# Designing a minibinder against a bacterial heavy-metal-associated domain

The target is a bacterial protein containing a heavy-metal-associated domain. The site covers its cysteine motif, the helix that follows and a neighbouring strand and loop. The binder has 79 residues and three helices.

Target sequence: MVLTPAIAAAAPTVYEVRVDGLACPFCAYGIEKSLSAVEGVKKVEVDIASGLVTVTTADGASIGEPAIRQAVKDAGFAVRSIKTSNP

Starting binder: SPSEEEIGKKAREIAADYQEEAEKILKEKGKTEEGKREIRKLFEKYKKLMEEVLKDLPEDKRKEILERSEEYLEKFLAQ

The two are predicted to dock like this:
Amino acid sequence: MVLTPAIAAAAPTVYEVRVDGLACPFCAYGIEKSLSAVEGVKKVEVDIASGLVTVTTADGASIGEPAIRQAVKDAGFAVRSIKTSNP
Amino acid sequence: SPSEEEIGKKAREIAADYQEEAEKILKEKGKTEEGKREIRKLFEKYKKLMEEVLKDLPEDKRKEILERSEEYLEKFLAQ
Repeated sequence: MVLTPAIAAAAPTVYEVRVDGLACPFCAYGIEKSLSAVEGVKKVEVDIASGLVTVTTADGASIGEPAIRQAVKDAGFAVRSIKTSNP
Repeated sequence: SPSEEEIGKKAREIAADYQEEAEKILKEKGKTEEGKREIRKLFEKYKKLMEEVLKDLPEDKRKEILERSEEYLEKFLAQ
């Protein structure tokens, strides 16, 4: 007897990245472009007032924190913290 | 002629100088109308410096960088 398992819907992962030194519009662009180039990234939102960078993955993508840290470092910044959530 | 990496390094140095000055304005004045006017004036000063650093990039890339940065400024000032 073969039962069809319920297929869990693929969900995006959201990374809430706190970035040191992020307080200028030029910097925000640099981080946005660096993170957007990471495979599996769907959306990047930068809030320079708070220093929060929100990275949303494509559904089912597995990016991981190391890729996020590297992309921010490549843009010239340091990650203060990363909070990962699956909404 | 400078490489894209060297241009990026100089651009980040200019942005860091902007950030330092912007933080002083915000500490002293906050997002009052005077503070916002000073931040916009600061942005225009650094936009000119950035244009010089980015001059060796293709025009469409330089324009994208500057226009997107101004969009970020406007979002910041609207808060």

All structures and effects here are computational: a predicted interface, not an assay, decides each outcome. Every design mutates the binder and is compared with the parent sequence, the best one up to that point.

## The rim and the surface around target P25

Note: R12V is expected to weaken the complex with the target. On binder helix 1, R12 only grazes target A75, and the mutant has no reliable pose. So little contact hardly explains the result, though valine's low helix propensity may contribute.

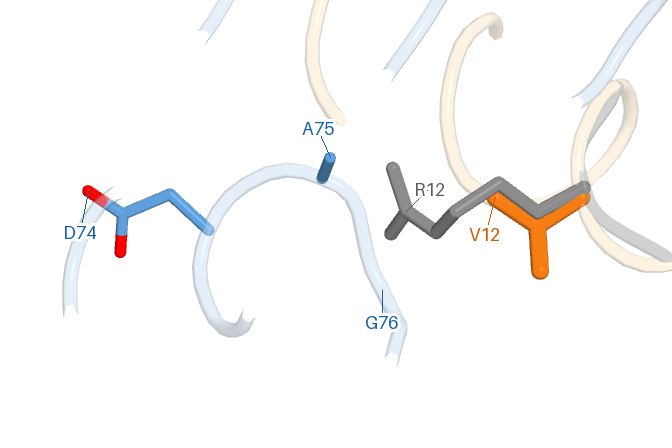
R12V overlaid on the parent's pose near target D74, A75 and G76, with the old side chain gray, the new one orange and target residues blue. Throughout, dashed lines are the polar contacts of just the one model drawn; a bond that most other predictions lack is treated as absent in the text.

For L73W, the predicted call is worse. Binder L73, on helix 3, rests against target P25, whereas the tryptophan version cannot be placed with confidence. The indole may be too bulky for that space.

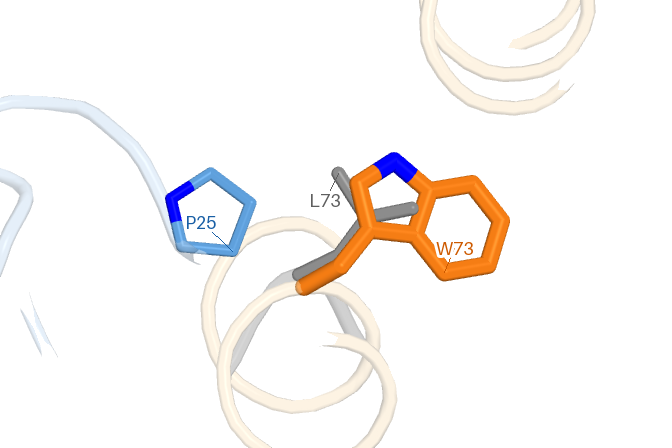
L73W beside target P25.

Predicted affinity for the target after F76M is reduced. Binder F76, near the end of helix 3, covers target I48 and A49, and methionine yields no dependable pose. A flexible chain probably replaces a broad, rigid ring poorly.

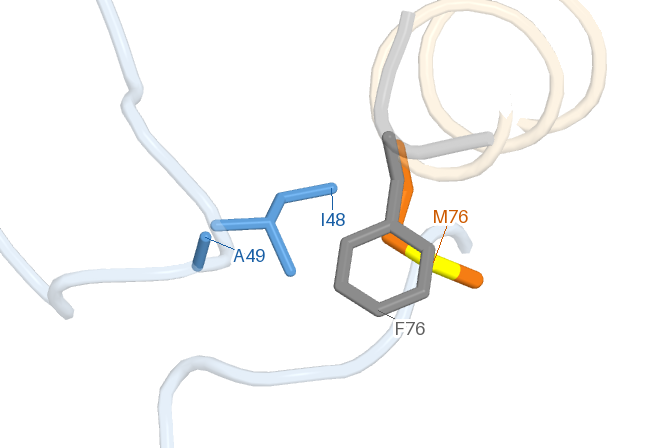
F76M beside target I48 and A49.

A15F/F76W is expected to weaken the complex greatly. Binder A15, on helix 1, lightly brushes target C24, F26 and C27, while F76 lies on target I48 and A49. Both side chains grow and the pose becomes uncertain. Crowding is plausible at either position.

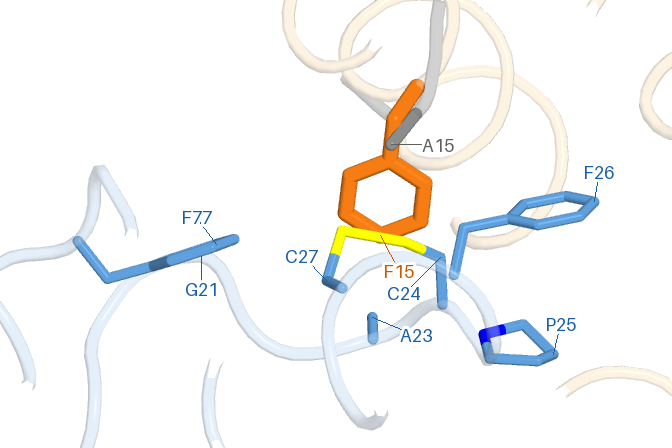
A15F overlaid on the parent's pose near target G21, A23 to C27 and F77.

On F43T/Q79H, the computed call is worse. Binder F43, on helix 2, packs against target P25 and F26, while terminal Q79 just reaches target D47 and A49. No reliable pose emerges. Losing the ring seems the likelier cause, but the mutations are not tested separately.

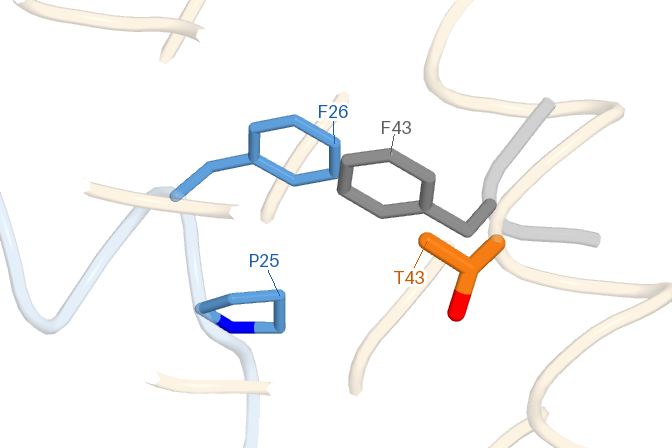
F43T beside target P25 and F26.

## Around target A23 and F26

Modelled affinity after E23M is improved. On binder helix 1, the glutamate scarcely meets target A23, but methionine packs against it, and a nonpolar chain plausibly suits that methyl group better than a charge. Binder Q19 also gains a hydrogen bond to the target C24 backbone, while binder Y72 loses its packing against target E32. E23M joins the parent sequence.

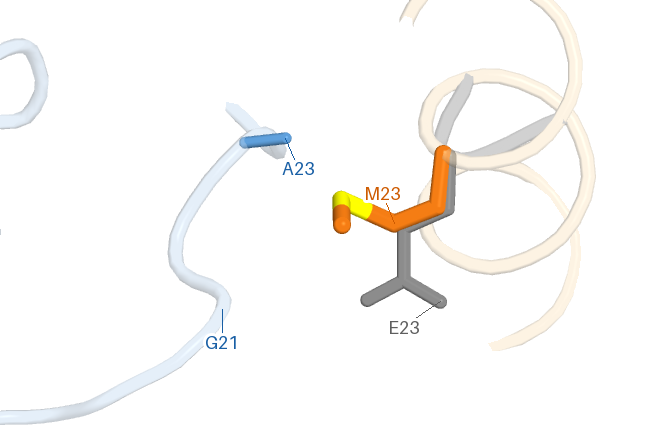
E23M near target G21 and A23, with the old binder overlaid on the new pose.

Y46G/M50G is expected to leave the complex much weaker. Both helix 2 residues lean on target F26 in the parent, and the mutant's placement is uncertain. The glycines remove nonpolar cover from that ring and may also loosen the helix.

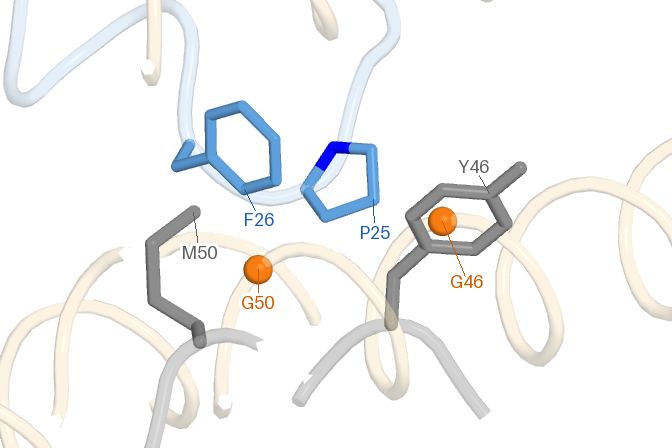
Y46G/M50G near target P25 and F26.

## The face of binder helix 3

For F76I, the predicted call is far worse. Binder F76 now contacts target A23 and I48, and isoleucine gives no trustworthy pose. As with methionine, being hydrophobic seems insufficient, which points to the ring's shape or reach.

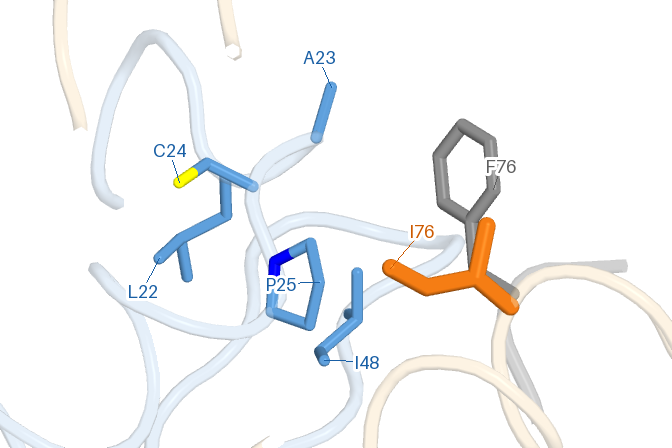
F76I near target L22 to P25 and I48.

Computed affinity after R68E is sharply reduced. Binder R68 lies against target Y29 and forms a salt bridge with target E32. The mutant has no dependable pose, and the likely reason is that the charge reversal replaces attraction with repulsion.

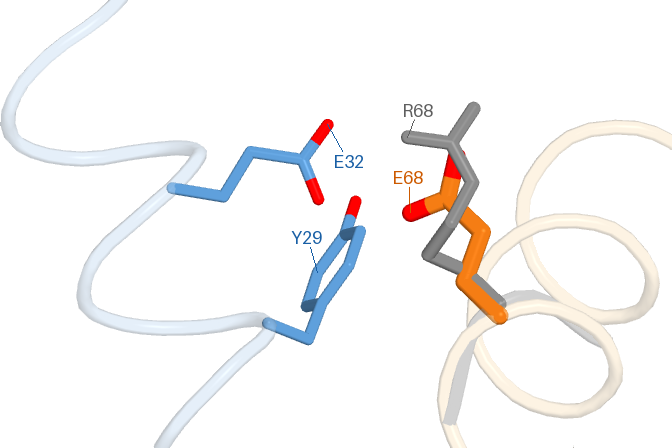
R68E overlaid on the parent's pose beside target Y29 and E32.

Y72V is expected to weaken the complex substantially. Binder Y72 spans target P25, A28, Y29 and V46 and hydrogen-bonds to target E32, while the valine version cannot be placed reliably. Valine may be too short to fill this space.

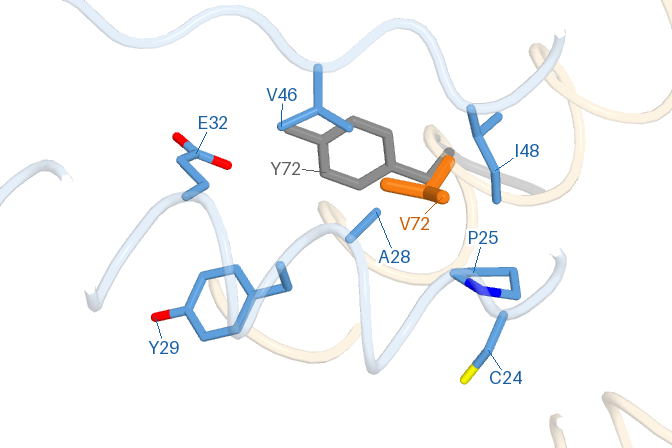
Y72V overlaid on the parent's pose near target C24, P25, A28, Y29, E32, V46 and I48.

With S69A, the predicted call is better. Serine and alanine both sit against target P25 and F26, so the gain may come from removing a hydroxyl from nonpolar surroundings, or from a steadier helix. Binder Y18 and Y46 lose their packing on target F26, apparently a tolerable cost. S69A is carried forward.

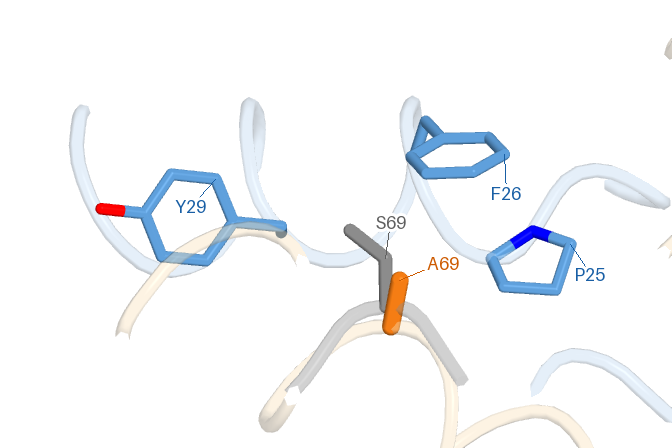
S69A beside target P25, F26 and Y29.

Predicted affinity after A16M/Y72I is improved. On binder helix 1, A16 has no steady contact, whereas M16 grazes target C27. Binder I72 keeps target P25, A28 and Y29, trades target V46 for I48, and gives up the hydrogen bond to target E32. Elsewhere, binder M23 reaches target G21, binder L26 meets target A49, and binder K75 forms a salt bridge with target D47.

The tyrosine hydroxyl therefore looks dispensable here. Isoleucine's extra carbon may supply packing that valine lacks, but A16M and the inherited S69A confound that comparison. Both new mutations stay.

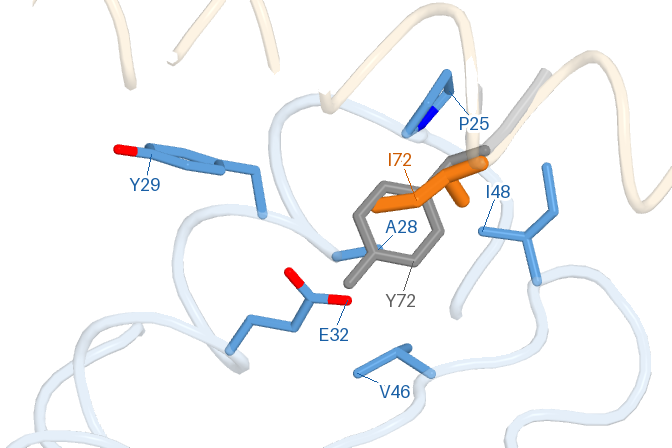
Y72I near target P25, A28, Y29, E32, V46 and I48.

## Binder helix 1 and the cysteine loop

Y18F is expected to make the complex far weaker. Binder Y18 packs against target C24 and P25, and deleting just its hydroxyl leaves no reliable pose. That group makes no modelled hydrogen bond to the target, so the contacts do not explain the drop.

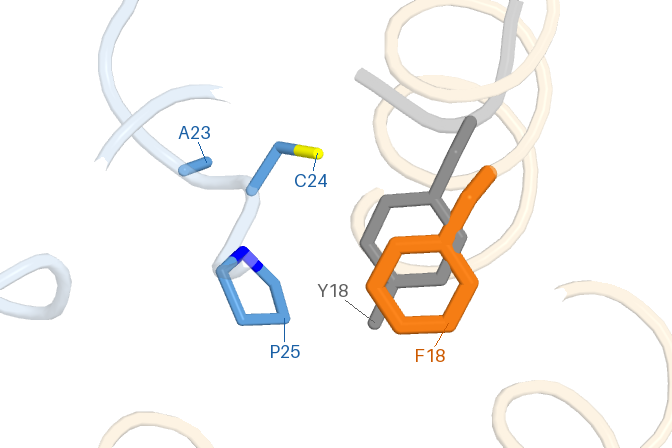
Y18F beside target A23, C24 and P25.

For Y18H/Q19N, the computed call is better. Binder H18 keeps target C24 and exchanges target P25 for F26. Binder N19 retains the hydrogen bonds that Q19 by now makes to the target backbone at G21, A23 and C24, and its packing shifts from target L22 to C27 and F77. Binder M16, L26 and I65 gain contacts with target F77, A23 and F26, respectively.

The shorter amide may let the helix settle closer, and histidine, like tyrosine, offers a ring with a polar group. Neither mutation can be credited alone, and both enter the parent sequence.

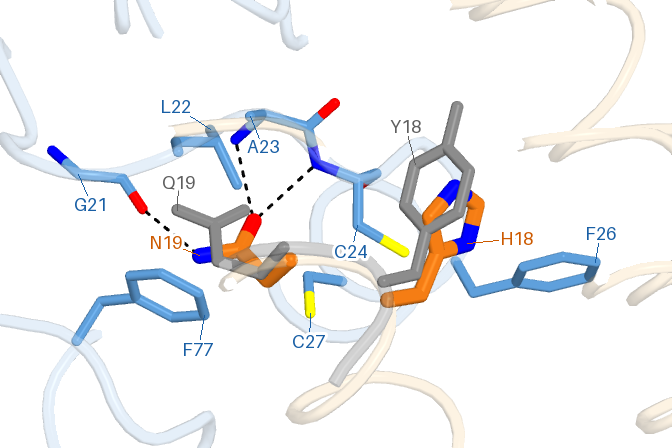
Y18H/Q19N near target G21 to C24, F26, C27 and F77.

## The patch at target I48 and A49

Modelled affinity after L26F/F76I is greatly reduced. On binder helix 1, L26 touches target A23 and A49, but phenylalanine keeps only A23. Binder I76 holds target I48 while swapping target A49 for P25, and binder K75 loses its salt bridge to target D47. Uncovering A49 may matter, and since F76I also fares badly alone, L26F need not be responsible.

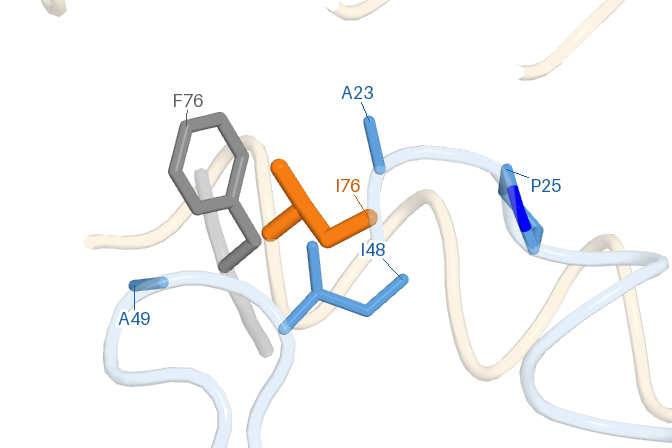
F76I near target A23, P25, I48 and A49.

F43L/F76L is expected to weaken the complex severely. Binder L43 keeps target F26 but loses target P25, while binder L76 still touches target I48 and A49. Binder K47 and I72 gain contacts with target F26 and I48, respectively, but binder L26 loses both its partners and the K75 salt bridge to target D47 disappears. The smaller side chains may let the binder shift, though their separate effects are unknown.

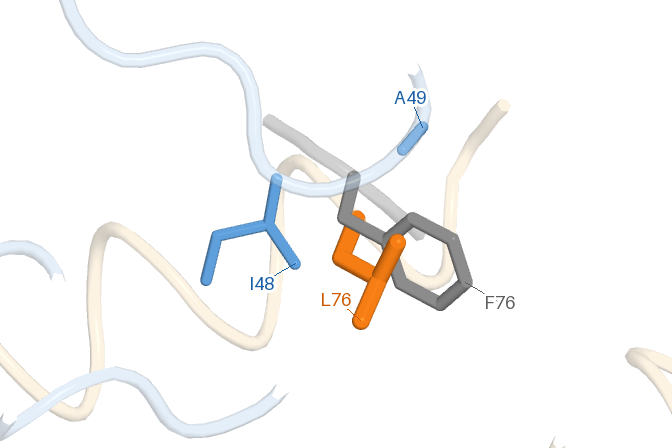
F76L beside target I48 and A49.

## The whole interface

The best design carries A16M/Y18H/Q19N/E23M/S69A/Y72I. It is predicted to bind far better than the start, with a confidently modelled interface.

Final binder: SPSEEEIGKKAREIAMDHNEEAMKILKEKGKTEEGKREIRKLFEKYKKLMEEVLKDLPEDKRKEILERAEEILEKFLAQ

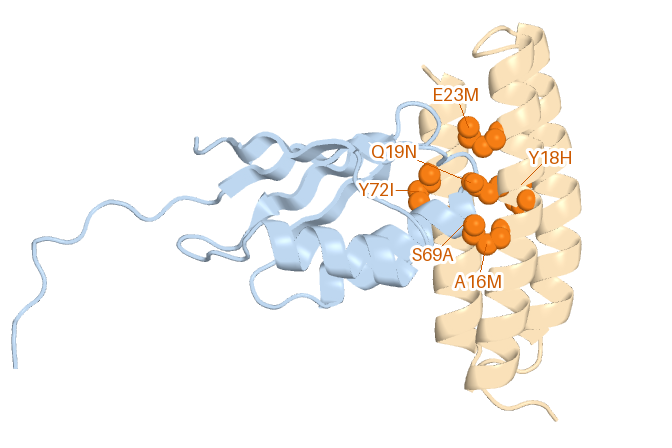
The final complex, with the target pale blue, the binder pale orange and side chains that differ from the start as orange spheres.

The predictions favor a close nonpolar fit around target P25 and F26, supplied by binder F43, M50, I72 and L73, with small alanines at 15 and 69. Target I48 and A49 prefer phenylalanine at binder 76, where every design with a replacement fares worse.

Along the cysteine loop, the favored binder has an amide at 19 to hydrogen-bond with the target backbone, a ring with a polar group at 18, and nonpolar chains at 16, 23 and 26. At the edge, binder R68 supplies a positive charge for target E32. The final model also pairs binder K75 with target E45 and D47, and binder E64 with target K33, though neither binder position is tested.

The predictions argue against an acid at binder 68, valine at 12 or 72, phenylalanine at 18, tryptophan at 73, and stripping helix 2 of the side chains that face target F26.